Designing a helical minibinder against GldH

A phenylalanine on a loop of GldH, a gliding motility lipoprotein from Flavobacterium, marks the site where the first and third helices of a 77-residue minibinder come together on the target.

Target sequence: MKTIRVMAVLMLVVLSSCEQNQVYRKFEKNFKENRWQKTDVRTYEFEIVQGATQYNMDVHFAHVFGYQFPSVPLTVTIENPDKTTTIKKINLEVLDKEGKDNGDCAGDICDLYATVFEDASLPVGKYKVSVSQDFEGEYLPNILGFGIEVYANLD

Starting binder: SEEEEMAKDLAENLIRAFRLLNYLRDQTSSPEKKEELREKMRIIVRGLEVLRDFFEEKGMEKEKGLAQRIINIFEAQ

Here is the predicted structure of the unmutated complex.
Amino acid sequence: MKTIRVMAVLMLVVLSSCEQNQVYRKFEKNFKENRWQKTDVRTYEFEIVQGATQYNMDVHFAHVFGYQFPSVPLTVTIENPDKTTTIKKINLEVLDKEGKDNGDCAGDICDLYATVFEDASLPVGKYKVSVSQDFEGEYLPNILGFGIEVYANLD
Amino acid sequence: SEEEEMAKDLAENLIRAFRLLNYLRDQTSSPEKKEELREKMRIIVRGLEVLRDFFEEKGMEKEKGLAQRIINIFEAQ
């Protein structure tokens, strides 16, 4: 039935469109020896093209199971389209107060997401984001990947 | 079981302690201090070997694999 196949394709397109609230996602696994050096500033660029909705930004931190540090401090610097800068200091809580992982662990890999901002009205334009780790050592060990996600609220 | 849950918790803590000691060993330049830290890591690995065998006996393959990973890291050094 060609009519059934056309409706099925339209349903797939609609479902894909409804699931496309993601503005930007980047996740990098290129940390030599699984070390995030203090001087290694990770950079991201995204654009807001629609001003009538609210947005969220998360960081994504992938680490080994049995991570040796309960938290990881980060500085997130956001350059807005008007060239003003917003600075967010975030403490990634790898473990809760009971010593259990806050992230989702699958075998020896854990994935932690943490909020940078939520429900934010962002002006239309281009954004530049810089993330650096503020861990007190020369490098942060046992990192498997890092990135950010920016997504719109669903209406 | 309670015994199985206690073994899982102990293994996780030993893995975390191993990773911390390994990091501290990488931070020091003193050969004497590096050897001291490696001896502490060896004690932890001996504990993980016992737990690995327990996990194998109980059919706890995920926990066995996690312990074995640390044992392999230590032996490769």

Every structure and every effect on binding described here is a computational judgement of a modelled interface, and none is measured.

That phenylalanine is target Phe65. Binder helix 1 follows its loop through Phe69 and reaches target Phe135, Tyr139, Pro141 and Arg35, while helix 3 meets Phe65 and Asp108. All mutations are in the binder, and each design is made from the best design so far.

1. With p.Tyr23Ile in helix 1 and p.Leu66Val in helix 3, the binder is predicted to perform far worse than the starting design. Tyr23 originally packs against target Phe69, Phe135, Tyr139 and Pro141 and hydrogen-bonds to the Tyr139 backbone, while Leu66 rests on target Phe65 and Asp108. Both replacements are smaller and beta-branched. No reliable bound arrangement emerges, and this design alone cannot separate their effects.

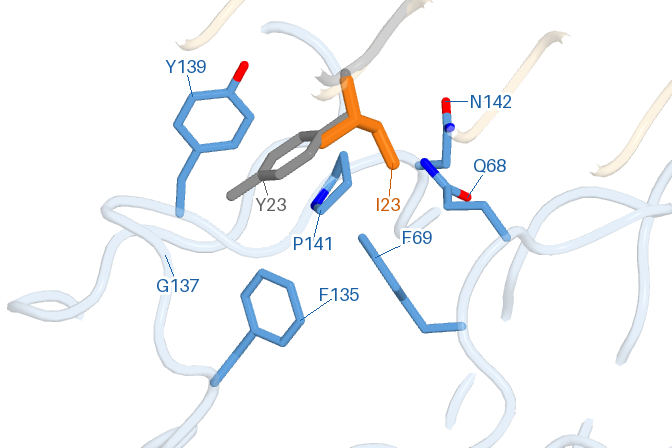
The p.Tyr23Ile mutation overlaid on the earlier pose, with the old side chain gray, the new one orange, and target residues including Phe69, Phe135 and Tyr139 blue. Dashes in these pictures mark polar contacts in a single prediction; the discussion ignores those that don't recur across predictions.

2. Predicted affinity after p.Tyr23Met stands far below that of the starting design. The binder cannot be placed with confidence, even with Leu66 intact. Methionine is hydrophobic but flexible, which suggests that the target's cluster of aromatic and proline rings prefers a broad, flat partner.

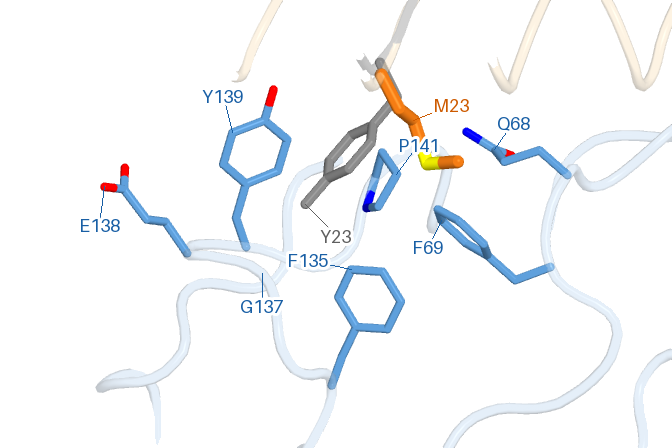
The p.Tyr23Met mutation overlaid on the earlier pose, near target Phe69, Phe135, Tyr139 and Pro141.

3. Within helix 1, p.Arg19Asn increases the binder's predicted affinity. Arginine lies against target Val64 and Gln68 and hydrogen-bonds to the Phe65 backbone. Asparagine bonds to the target Gly66 backbone instead, keeping both the packing and the main-chain hydrogen bond with Gln68, and binder Gln27 gains packing against target Tyr139. A short amide may fit this loop with less loss of flexibility. The mutation is carried forward.

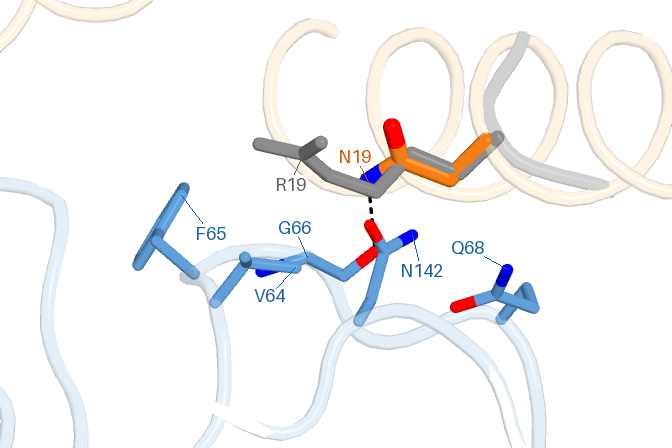
The p.Arg19Asn mutation beside target Val64, Phe65, Gly66 and Gln68.

4. The design combining p.Arg16Tyr and p.Leu66Ala is predicted to bind far less tightly than the best design so far. Arg16, in helix 1, extends along target Gly66, Tyr67, Gln68 and Leu95 and hydrogen-bonds to the Tyr67 backbone. Alanine at binder position 66 also removes much of the side chain facing target Phe65. Either change could matter, and there is no dependable model of the new contacts.

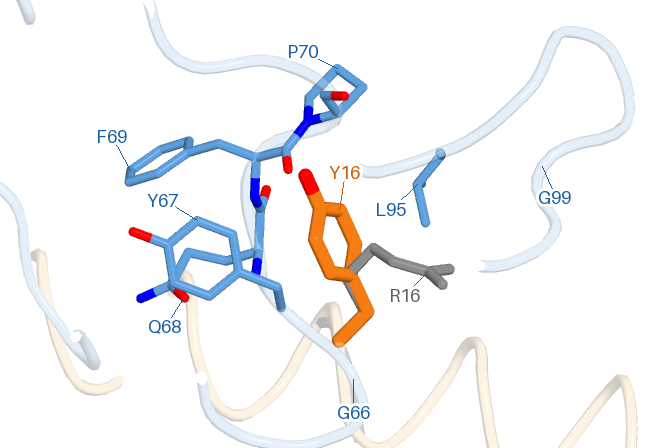
The p.Arg16Tyr mutation overlaid on the earlier pose, near target Gly66, Tyr67, Gln68 and Leu95.

5. Given p.Arg16Tyr alone, the binder is expected to fall far short of the best design so far. Its placement is again uncertain, so this mutation is enough to cause a large loss. A rigid ring probably cannot follow the target loop and reach its backbone as arginine does.

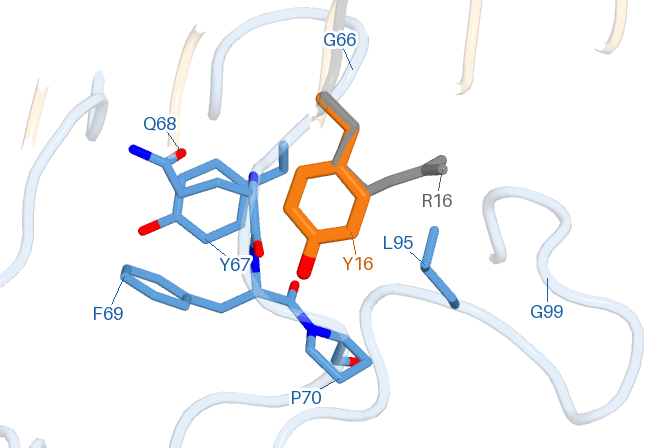
The lone p.Arg16Tyr mutation on the earlier pose, with target Gly66, Tyr67, Pro70 and Leu95.

6. For p.Asp26Glu in helix 1 with p.Met60Leu in a loop, the modelled interface binds better. Glu26 keeps the salt bridge to target Arg35 and adds a hydrogen bond to Tyr139, plausibly through its extra reach. Some packing is lost, between binder Leu20 and target Phe69 and between binder Gln27 and target Tyr139. Residue 60 makes no lasting target contact in either form, so Glu26 is the likelier contributor, although it is not isolated. Both mutations are kept.

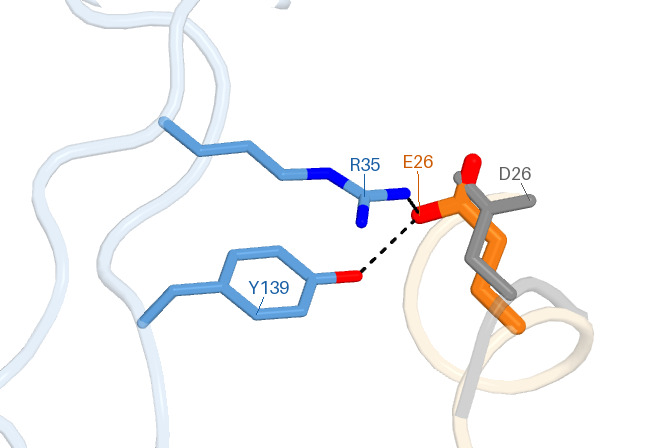
The p.Asp26Glu mutation with target Arg35 and Tyr139.

7. Carrying p.Asn19Phe and p.Tyr23Ala, the binder is predicted to underperform the best design so far by a wide margin. No trustworthy complex results. Phenylalanine cannot make asparagine's side-chain hydrogen bond to target Gly66, and alanine lacks the ring that meets the target's aromatic cluster. Design 2 suggests that losing Tyr23 could suffice, so the effect of Phe19 remains unknown.

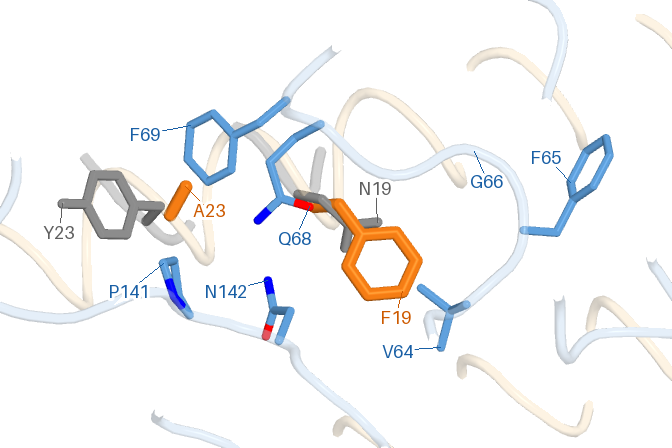
The p.Asn19Phe and p.Tyr23Ala mutations with target Gly66, Gln68, Phe69 and Pro141.

8. After p.Leu20Phe in helix 1, computed affinity stands far below that of the best design so far. Leu20 at this stage leans on target Gln68, and the variant has no well-defined bound position. That modest contact does not explain so large a loss, though the bigger ring may crowd the target loop.

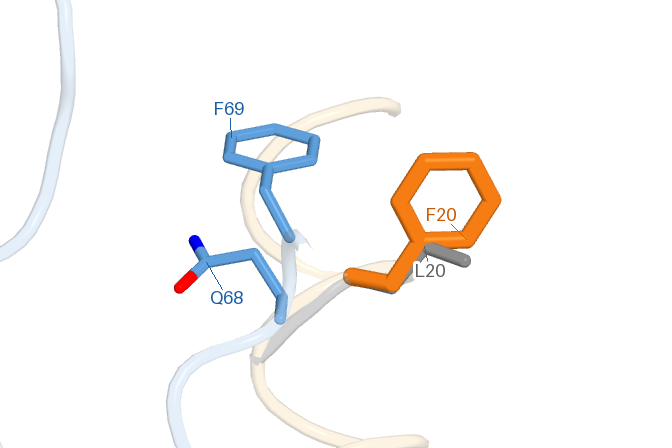
The p.Leu20Phe mutation overlaid on the earlier pose, beside target Gln68 and Phe69.

9. Together, p.Asn19Tyr and p.Glu26Asp leave predicted affinity essentially unaltered. Tyr19 trades the hydrogen bond to target Gly66 for broader packing across Val64, Gly66, Gln68 and Asn142, and retains its main-chain bond to Gln68. Asp26 still pairs with target Arg35 but loses the bond to Tyr139. A gain may offset a loss, or both effects may be small. Position 19 can accommodate a ring in this setting, but neither mutation is kept.

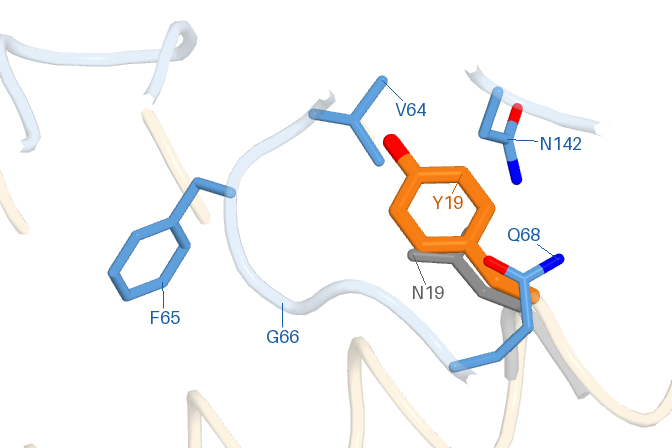
The p.Asn19Tyr mutation with target Val64, Gly66, Gln68 and Asn142.

10. The design with p.Tyr23Trp and p.Leu66Trp is predicted to bind less tightly than the best design so far. Trp23 meets the same target cluster as tyrosine. Trp66 stays on target Phe65 and hydrogen-bonds to the Gly107 backbone, but leaves Asp108, which also loses its salt bridge with binder Arg69. The added bulk may disturb helix 3, though the loss cannot be assigned to either tryptophan alone.

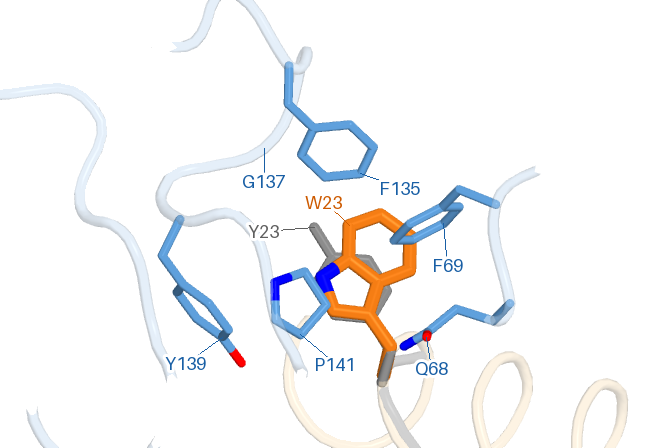
The p.Tyr23Trp mutation among target Phe69, Phe135, Tyr139 and Pro141.

11. Given p.Glu26Pro, binding is expected to fall far short of the best design so far. The variant cannot be reliably positioned on the target. Proline lacks the carboxylate that engages target Arg35 and Tyr139, and it also lacks a backbone amide hydrogen, so it probably distorts helix 1 close to Tyr23.

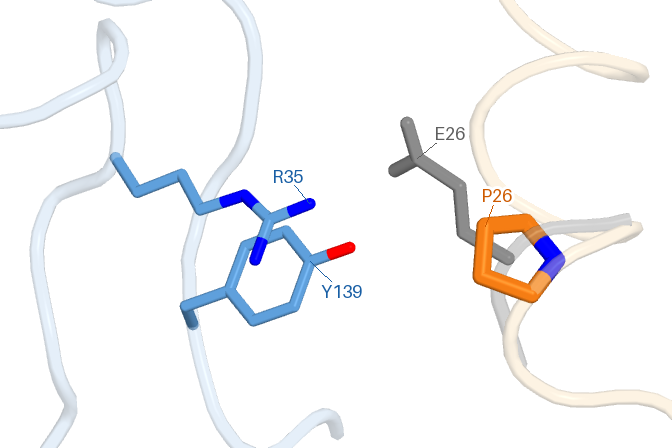
The p.Glu26Pro mutation overlaid on the earlier pose, with target Arg35 and Tyr139.

12. For p.Glu12His in helix 1, the interface is predicted to bind better. Glutamate contacts target Phe65 but holds its negative charge close to Asp101. Histidine keeps the Phe65 contact and hydrogen-bonds to Asp101 and the target Gly99 backbone. Replacing repulsion with hydrogen bonding likely explains the gain, even though binder Arg16 no longer packs against target Gln68. The mutation is carried forward.

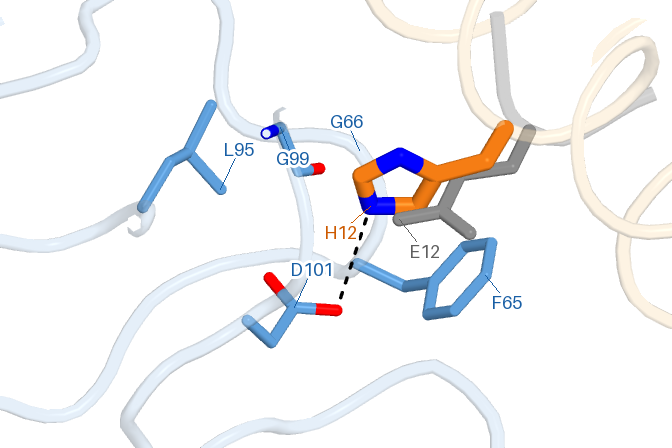
The p.Glu12His mutation with target Phe65, Gly99 and Asp101.

13. With p.Leu66Gly, the binder underperforms the best design so far in predicted binding. Leucine now covers target Phe65, Gly107 and Asp108, whereas glycine only grazes Asp108. Lost packing is the likely cause, and glycine may also loosen helix 3.

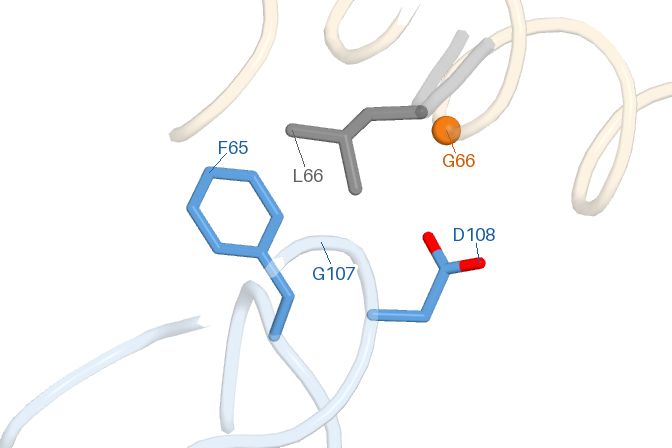
The p.Leu66Gly mutation with target Phe65, Gly107 and Asp108.

14. Computed affinity after p.Arg42Glu in helix 2 stands about level with that of the best design so far. Neither side chain has a persistent contact with the target, which presumably explains why the charge reversal is tolerated. The mutation is not kept.

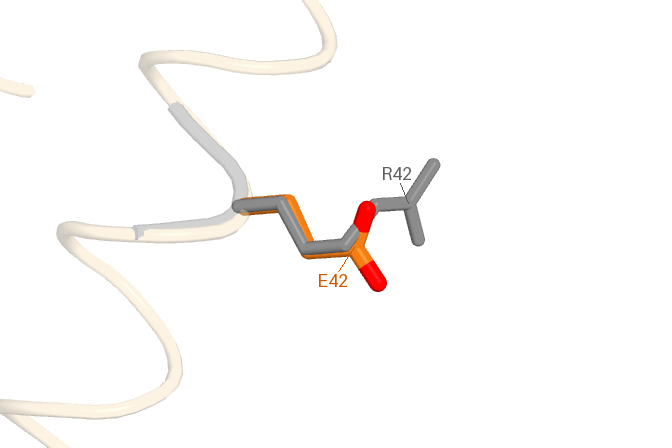
The p.Arg42Glu mutation, with no target residue near enough to draw.

15. Combining p.Asp9Ser in helix 1 with p.Arg69Glu in helix 3 makes little difference to predicted affinity. Ser9 gives up the salt bridge to target Lys100. Glu69 still lies against target Asp108, but a salt bridge becomes a meeting of like charges. The contacts would suggest a loss and do not explain this result; perhaps water screens these charges. Neither mutation is kept.

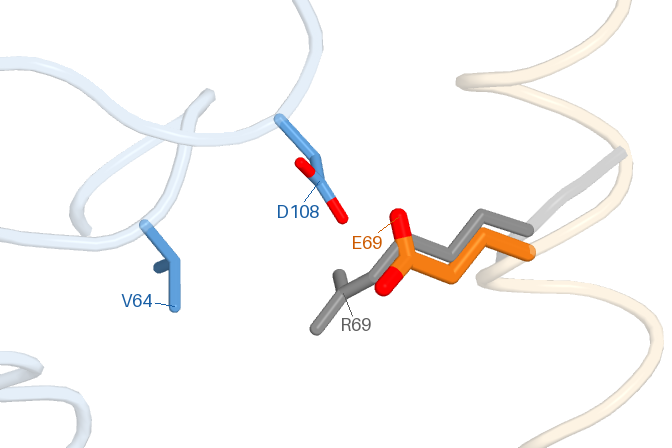
The p.Arg69Glu mutation with target Val64 and Asp108.

16. The p.Asp9Trp design is predicted to bind about as tightly as the best design so far. The salt bridge to target Lys100 disappears, and tryptophan finds no stable contact in its place. Together with design 15, this suggests that the bridge contributes little. Asp9 stays.

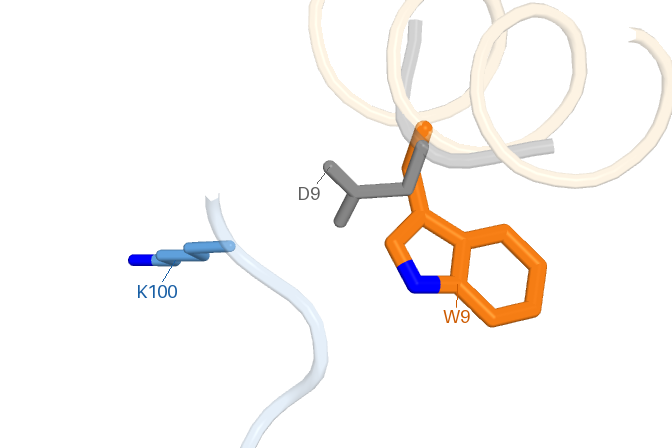
The p.Asp9Trp mutation with target Lys100.

17. Given p.Arg16Gly and p.Asn19Ser, the binder is expected to fall far short of the best design so far. No convincing bound structure is obtained. Glycine removes the side chain that meets target Gly66, Tyr67 and Leu95, and serine may be too short to reproduce asparagine's bond to Gly66. The result fits the sensitivity of position 16 in design 5, but serine's share is unresolved.

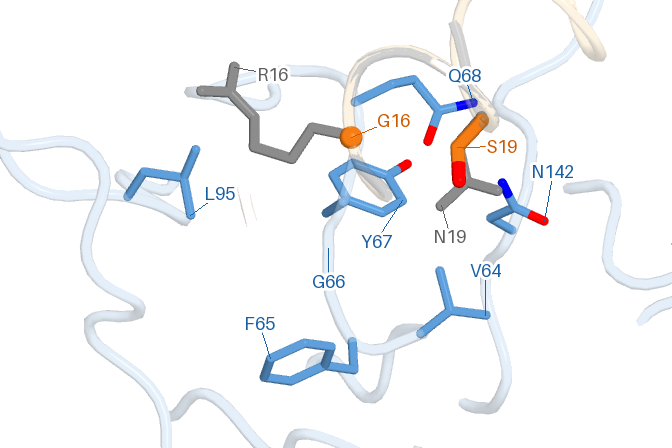
The p.Arg16Gly and p.Asn19Ser mutations overlaid on the earlier pose, near target Gly66, Tyr67, Gln68 and Leu95.

The best overall is design 12, which carries p.Glu12His, p.Arg19Asn, p.Asp26Glu and p.Met60Leu. It is predicted to bind far better than the starting design, and its interface is modelled with confidence.

Final binder: SEEEEMAKDLAHNLIRAFNLLNYLREQTSSPEKKEELREKMRIIVRGLEVLRDFFEEKGLEKEKGLAQRIINIFEAQ

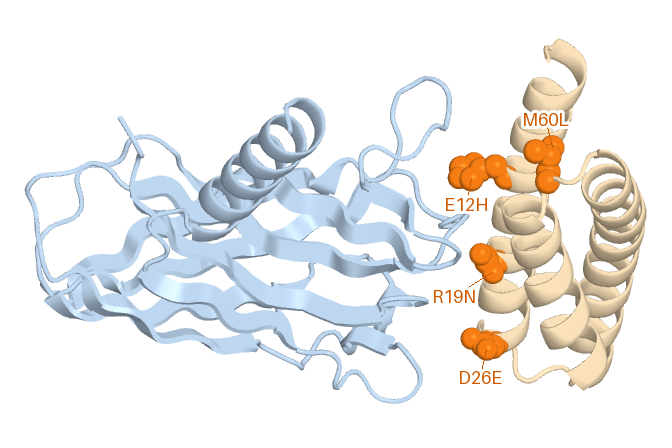
The whole final complex, with the target pale blue, the binder pale orange, and the mutated side chains His12, Asn19, Glu26 and Leu60 as orange spheres.

Against this target, the predictions favor an interface carried by binder helix 1, with Arg16 reaching the target Tyr67 backbone and Tyr23 set against target Phe69, Phe135, Tyr139 and Pro141. At position 12 they prefer a hydrogen-bonding histidine to an acid beside target Asp101. At position 19 they prefer asparagine to arginine, although tyrosine is tolerated alongside Asp26. Position 26 suits an acid facing target Arg35, with glutamate also reaching Tyr139. On helix 3, a medium-sized hydrophobic residue such as Leu66 suits target Phe65.

The predictions argue against replacing Arg16, removing the ring at position 23, enlarging Leu20 to phenylalanine, placing proline at 26 or glycine at 66, and pairing tryptophans at 23 and 66. Binder positions 9, 42 and 69 tolerate the changes tried, so preserving the contacts with the target's loop backbone and aromatic cluster appears to matter more than keeping the salt bridges to its Lys100 and Asp108.